The target was the secretion system C-terminal sorting domain-containing protein from Winogradskyella psychrotolerans.

Its sequence: MNIYPNPVSDNLFISKPNSEVLDVVLYDIYGNSVLQQKTIGESVDVSILTEGIYFIEISSENGRRIQKIIKA

The starting nanobody, numbered sequentially along the chain: QVQLQESGGGLVQAGGSLRLSCTVSGRAEDIENMGWFRQAAGKGREFVAAMFEDVKFTYHTDSVKGRFTISKDSAKNTMYLQMNSLKPEDTAVYYCAHSNSIEIEDDSDDWENWGQGTQVTVSS

Modelled complex:
């Protein structure tokens, strides 16, 4: 699973080897949830977020991943 | 090179508490992420908690959220795992690890160096 681009301006793309439903949560550096989305598409619109550091949590029945994202 | 050593494990009754320590030696300033894993007998190593060092963002798995707290004392180069409301299911060898990746997976393959482990046994 790849999450790009990083830094990101408008859309994050999630590339994965299979088609599964993903639960996506973005957190600010204080741990607040600022965006939540279920997707089987591969993009998340982050254009509304202010620039800074965020943490994206991606979870499915097959596992969980958290990654630092730089919003430009 | 970074070296990690766990301590603070032991035998505790269900509902009790322990605090694990992970002492970092070597190039501690080069660490970007630290975390805790555990391995129960006959099972694979599972992710417990992590900290992104630069902004002190912490993350805990659902099974320990609200019960376990990761923290760090930077003056002592020591990461902690405070474990409260312990259950027999928490019995495992606990490992600390570090990663210099910008990502943390609940898969142990992405972690670079590991401690020796400390046994936690929770009796019913």
């Amino acid at each position: 699973m790849n999450i790009y681009p990083n830094p990101v301006s408008d859309n994050l793309f999630i590339s994965k080897p299979n088609s599964e439903v993903l639960d996506v949560v973005l957190y600010d550096i204080y741990g607040n949830s600022v965006l939540q989305q279920k997707t089987i598409g591969e993009s998340v619109d982050v254009s509304i977020l202010t620039e800074g550091i965020y943490f994206i949590e991606i979870s499915s029945e097959n596992g969980r991943r958290i990654q630092k994202i730089i919003k430009a | 090179q970074v070296q990690l050593q766990e301590s603070g494990g032991g035998l505790v009754q269900a509902g009790g508490s322990l605090r694990l320590s992970c002492t970092v030696s070597g190039r501690a300033e080069d660490i970007e992420n630290m975390g805790w894993f555990r391995q129960a007998a006959g099972k694979g190593r599972e992710f417990v908690a992590a900290m992104f060092e630069d902004v002190k963002f912490t993350y805990h798995t659902d099974s320990v959220k609200g019960r376990f707290t990761i923290s760090k004392d930077s003056a002592k180069n020591t990461m902690y795992l405070q474990m409260n409301s312990l259950k027999p299911e928490d019995t495992a060898v606990y490992y600390c690890a570090h990663s210099n990746s910008i990502e943390i997976e609940d898969d142990s393959d992405d972690w670079e160096n590991w401690g020796q482990g400390t046994q936690v046994t929770v009796s019913s």

Every structure and outcome here was predicted by computer, and none was measured at the bench.

## Mutant 1: two loops

We began with three mutations in the binder: tryptophan in place of Phe52 and phenylalanine in place of Tyr59 in CDR2, and tyrosine in place of Glu103 in CDR3. Against the starting design, predicted binding was about equivalent. Neither nanobody could be placed reliably on the target, so there were no contacts to compare. The start remained the current lead.

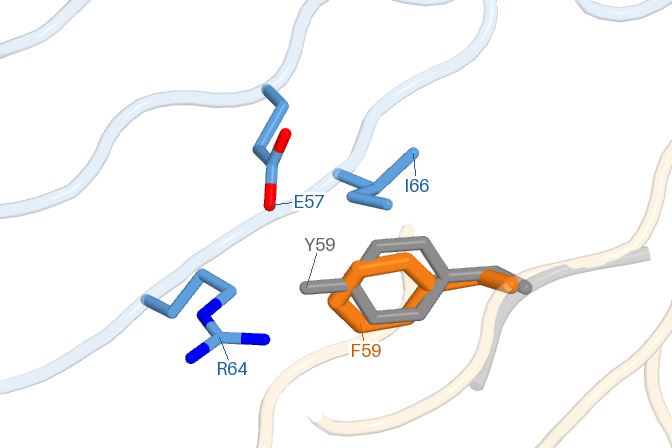
Phenylalanine (orange) in place of Tyr59 (gray), with target Glu57, Arg64 and Ile66 in blue. Only one of the repeated predictions is pictured each time, with dashes for its possible hydrogen bonds; the text goes by what most predictions agree on, which may be fewer bonds.

## Mutant 2: position 34

With leucine in place of Met34 in CDR1, no real effect on affinity was expected. The leucine made no consistent contact with the target and was not kept.

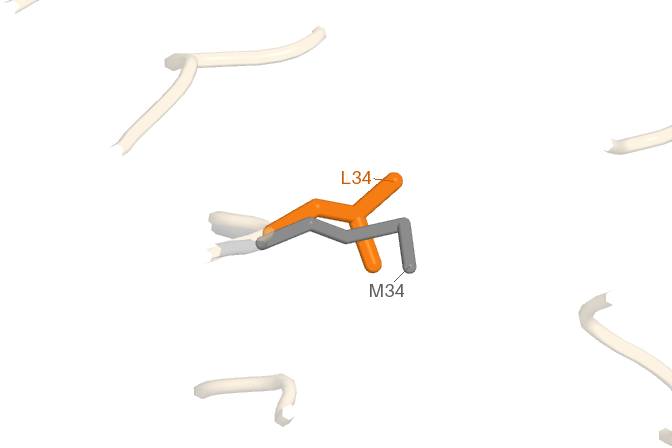
Leucine in place of Met34, with no target residue near enough to draw.

## Mutant 3: small residues in CDR3

Next came alanine in place of Ile102, serine in place of Glu105 and serine in place of Asp106. According to the structural model, together they increased binding.

Now we had a pose to read. The binder's Ser106 hydrogen-bonded to the backbone of target Arg64, including through its own backbone, as neighboring strands do in a sheet. Ser105 rested against target Arg65, while Ala102 only grazed target Gln67 and Lys68. Smaller side chains may have let the loop approach this strand, though no single mutation could be credited. All three entered the current lead.

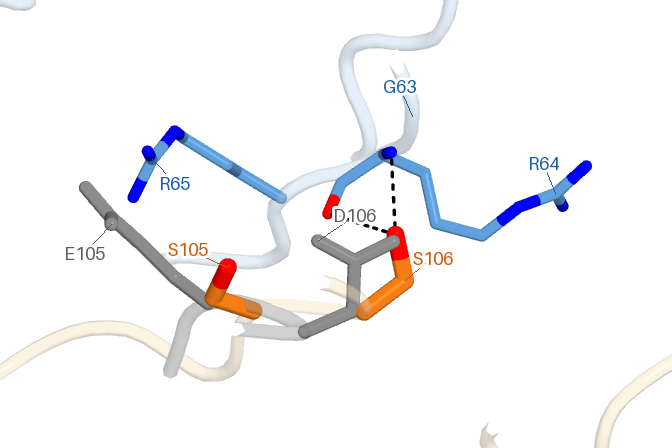
Serines in place of Glu105 and Asp106, with target Gly63, Arg64 and Arg65.

## Mutant 4: the two serines

What glutamine in place of Ser105 and tyrosine in place of Ser106 did to predicted binding was weaken it greatly. The serines had lain against target Arg64 and Arg65, and the mutant had no dependable pose. Extra bulk so near the strand was a plausible cause. The serines stayed.

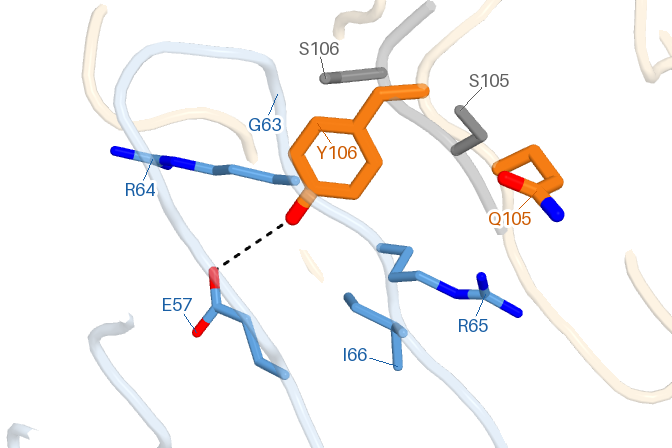
Glutamine in place of Ser105 and tyrosine in place of Ser106, with target Arg64, Arg65 and Ile66.

## Mutant 5: a charge at position 57

Then came glutamate in place of Phe57 in CDR2, and predicted affinity worsened sharply. The binder's ring had nestled against two target aromatics, Tyr27 and Phe55. With glutamate, the placement became uncertain, probably because a charged group gains little by leaving water for such a surface.

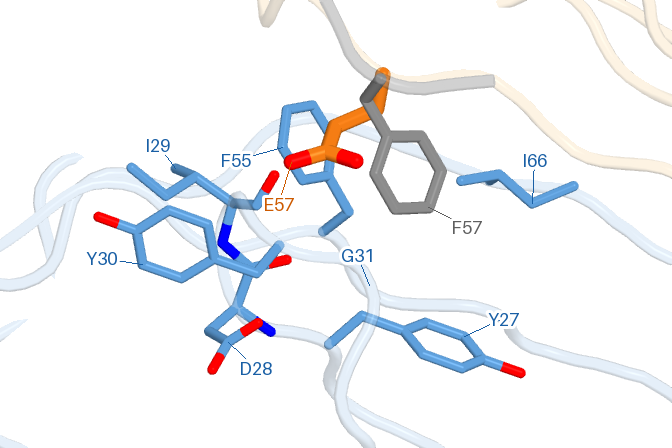
Glutamate in place of Phe57, overlaid on the earlier pose, with target Tyr27, Phe55 and Ile66.

## Mutant 6: leucine and proline

Leucine in place of Phe57, with proline in place of Ile104 in CDR3, was highly unfavorable for modelled binding, and no clear pose survived. The binder's Ile104 had both touched target Ile66 and paired with its backbone. Proline lacks an amide hydrogen and restricts the chain, so it may have broken that pairing. Leucine also removed the ring facing target Tyr27 and Phe55, so either mutation could have been responsible.

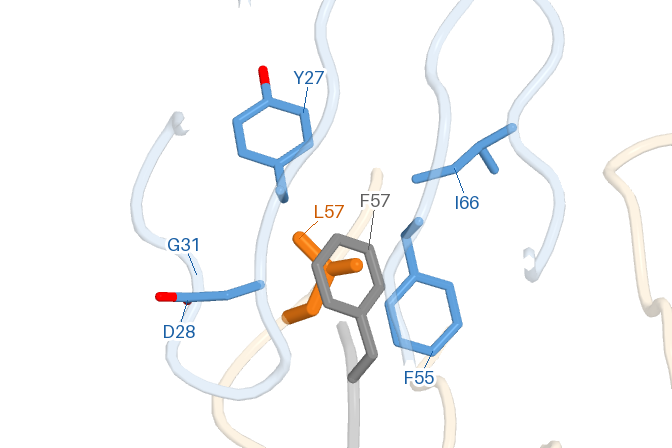
Leucine in place of Phe57, with target Tyr27, Phe55 and Ile66.

## Mutant 7: position 52

Compared with the current lead, methionine in place of Phe52 gave stronger predicted binding. Both side chains reached from CDR2 to target Phe55, Ile66 and Gln67, so the contacts alone did not explain the gain. Perhaps the flexible methionine fitted that surface more comfortably than a rigid ring. It was carried forward.

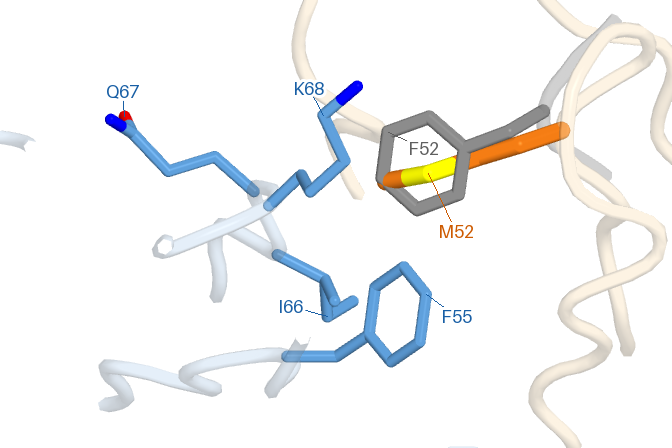
Methionine in place of Phe52, with target Phe55, Ile66, Gln67 and Lys68.

## Mutant 8: isoleucine and two glycines

This mutant had isoleucine in place of Val55, glycine in place of Phe57 and glycine in place of Ser105. The expected effect on affinity was severely detrimental, and the pose became unreliable.

In the current lead, Val55 had touched target Phe55, Phe57 had met target Tyr27, Phe55 and Ile66, and Ser105 had hydrogen-bonded to target Arg65. The glycines removed two contacting side chains and probably loosened both loops, but the three effects could not be separated.

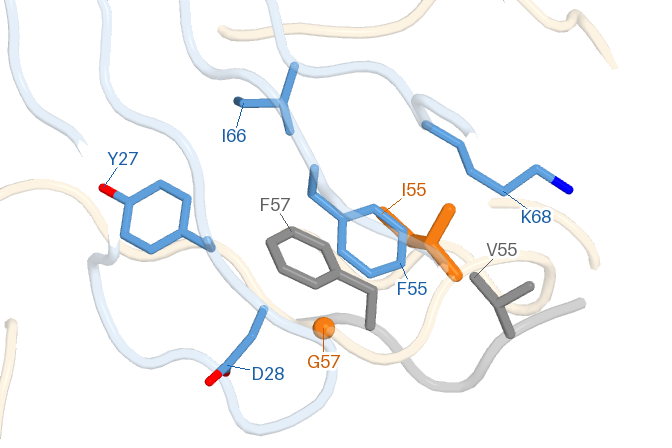
Isoleucine in place of Val55 and glycine in place of Phe57, overlaid on the earlier pose, with target Tyr27, Phe55 and Lys68.

## Mutant 9: a charge at position 55

According to the model, glutamate in place of Val55 increased binding. Like valine, this CDR2 residue leaned on target Phe55, but it also formed a salt bridge with target Lys68. Its methylene groups apparently preserved the packing while its carboxylate reached a positive partner. This became the current lead.

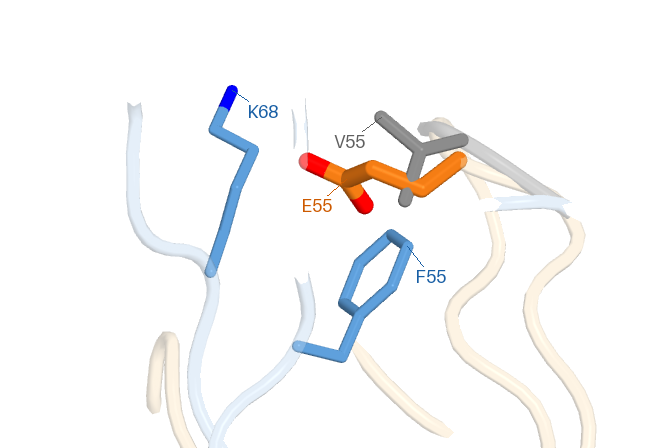
Glutamate in place of Val55, with target Phe55 and Lys68.

## Mutant 10: isoleucine and proline

What isoleucine in place of Phe57 and proline in place of Ile104 did was weaken computed binding drastically. No trustworthy pose replaced the one that had set the ring against target Tyr27 and Phe55 and paired CDR3 with target Ile66. With proline again present, we could not judge an aliphatic residue at binder position 57 by itself.

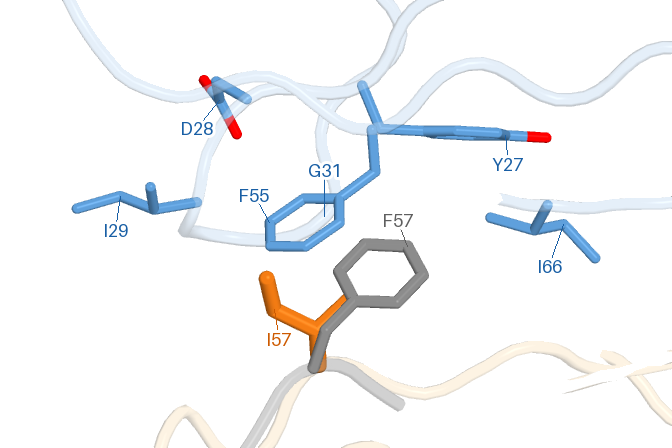
Isoleucine in place of Phe57, overlaid on the earlier pose, with target Tyr27, Ile29 and Phe55.

## Mutant 11: one hydroxyl

Phenylalanine in place of Tyr59 returned, this time alone, and predicted affinity fell steeply. The tyrosine had hydrogen-bonded to target Glu57 and Arg64 and lain against both, as well as target Ile66. Phenylalanine touched only target Phe55 and Ile66, and a new salt bridge from binder Asp62 to target Arg64 did not compensate.

The hydroxyl therefore seemed to be an anchor. The first mutant had given no sign of this, presumably because there was then no settled interface to lose.

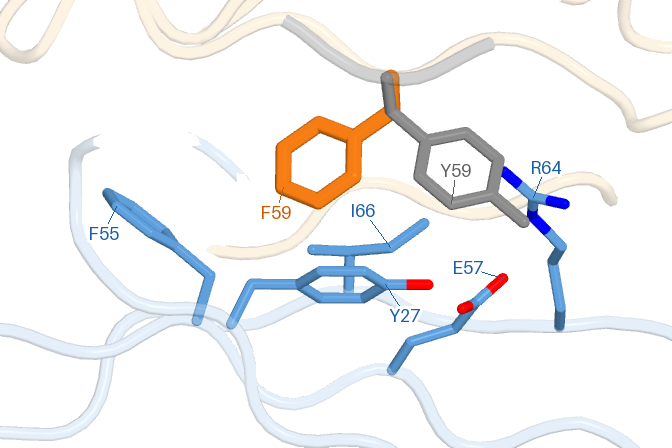
Phenylalanine in place of Tyr59, with target Phe55, Glu57, Arg64 and Ile66.

## Mutant 12: positions 53 and 106

Leucine in place of Glu53, with aspartate in place of Ser106, was roughly neutral for predicted binding. Neither residue at position 53 in CDR2 engaged the target consistently. The aspartate kept serine's hydrogen bonds to the backbone of target Arg64 and also touched target Gly63, suggesting that serine itself was not essential. The current lead was unchanged.

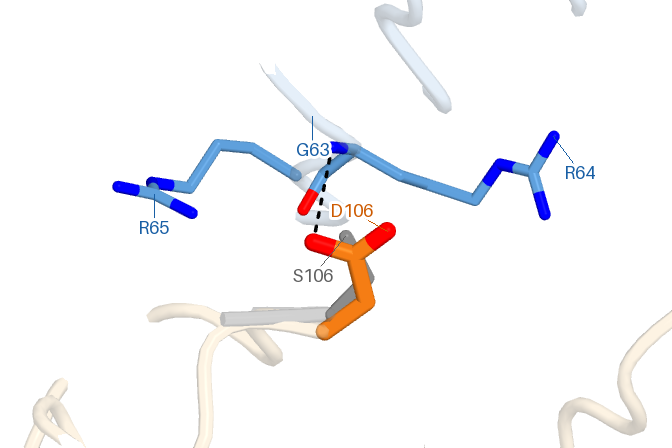
Aspartate in place of Ser106, with target Gly63, Arg64 and Arg65.

## Mutant 13: positions 55 and 104

Aspartate in place of Glu55 and tryptophan in place of Ile104, set against the current lead, gave far weaker predicted binding. The shorter acid lost hold of target Phe55 and Lys68. The tryptophan touched both, along with target Ile66, but its backbone pairing moved from Ile66 to Lys68.

In this shifted pose, binder Met52 left target Ile66 and Gln67, and binder Glu103 lost its salt bridge to target Arg65. New contacts from binder Phe57 and Asp62 did not make up the difference. The bulky ring may have pushed CDR3 out of register, though either mutation could have contributed.

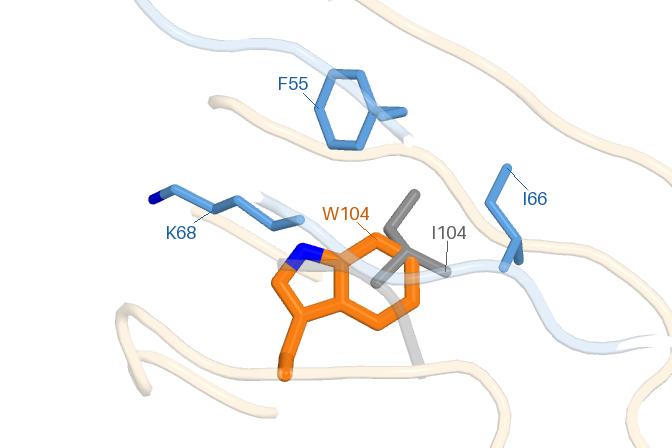
Tryptophan in place of Ile104, with the old binder overlaid on the new pose, beside target Phe55, Ile66 and Lys68.

## Mutant 14: a ring at position 106

For tryptophan in place of Ser106, the computed effect on affinity was strongly detrimental. It kept the backbone pairing with target Arg64 and spread onto target Arg65 and Ile66. Meanwhile, binder Tyr59 lost its hydrogen bond and packing with target Arg64, and binder Ile104 stopped packing against target Ile66. The large ring seemed to make its contacts at its neighbors' expense.

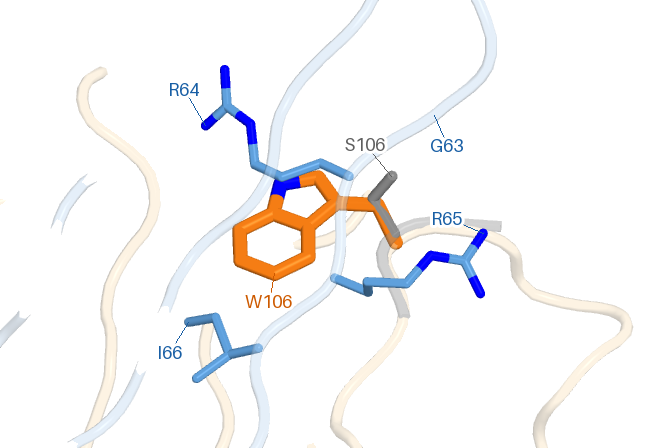
Tryptophan in place of Ser106, with target Gly63, Arg64, Arg65 and Ile66.

## Mutant 15: positions 28 and 57

Threonine in place of Ala28 and tryptophan in place of Phe57, according to the model, increased binding. The tryptophan retained target Tyr27 and Phe55, extended to target Ile29 and Ile66, and hydrogen-bonded to the backbone of target Asp28. The binder's framework residue Phe47 also gained contact with target Arg64.

An indole offers both a broader face and a hydrogen-bond donor. That made it the likelier cause, since position 28 in CDR1 had no lasting contact before or after, but it was not tested alone. Both mutations joined the current lead.

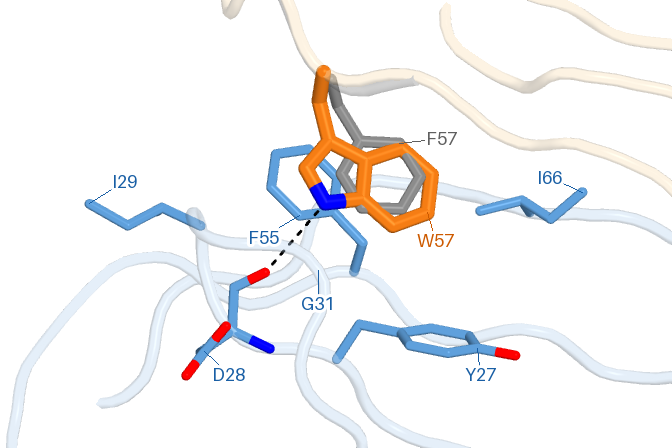
Tryptophan in place of Phe57, with target Tyr27, Asp28, Ile29, Phe55 and Ile66.

## Mutant 16: a ring at position 104

Tryptophan in place of Ile104, now by itself, was very unfavorable for predicted binding. Isoleucine had packed and paired with target Ile66, whereas the mutant could not be placed with confidence. The indole was probably too large for that arrangement, and isoleucine stayed.

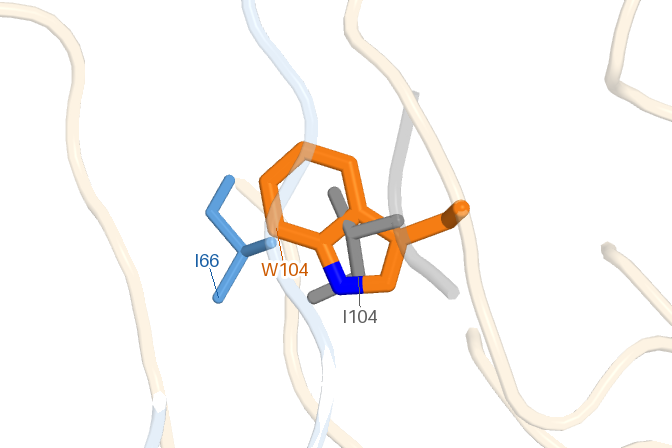
Tryptophan in place of Ile104, overlaid on the earlier pose, with target Ile66.

## What the predictions favored

The best design was mutant 15. Its predicted binding was far better than the start's, although its interface was modelled with only moderate confidence.

Its sequence: QVQLQESGGGLVQAGGSLRLSCTVSGRTEDIENMGWFRQAAGKGREFVAAMMEDEKWTYHTDSVKGRFTISKDSAKNTMYLQMNSLKPEDTAVYYCAHSNSAEISSDSDDWENWGQGTQVTVSS

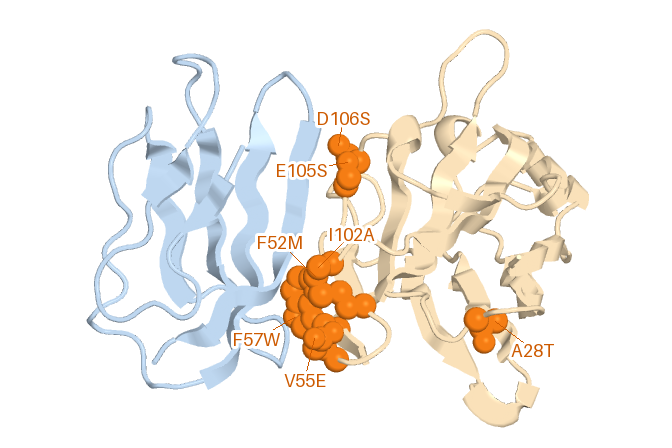
The final complex, with the target pale blue, the binder pale orange and side chains that differ from the start as orange spheres.

So what did this target want? In the binder's CDR2, the predictions favored packing around target Phe55 and Ile66, backed by well-placed polar groups. That meant a flexible methionine at 52, a glutamate at 55 reaching target Lys68, an aromatic at 57, probably best as tryptophan, and a tyrosine at 59 bonding to target Glu57 and Arg64.

In CDR3, they favored backbone pairing with the target strand at Arg64 and Ile66, with isoleucine at binder position 104, serine at 105 and a compact serine or aspartate at 106. Binder Glu103 and Asp110 added salt bridges to target Arg65, and framework Phe47 lay against target Arg64.

They argued against glutamate at binder position 57, removing the hydroxyl at 59 and tryptophan at 104 or 106. Proline at 104 and glycine at 57 or 105 also looked risky, though these were seen only alongside other mutations.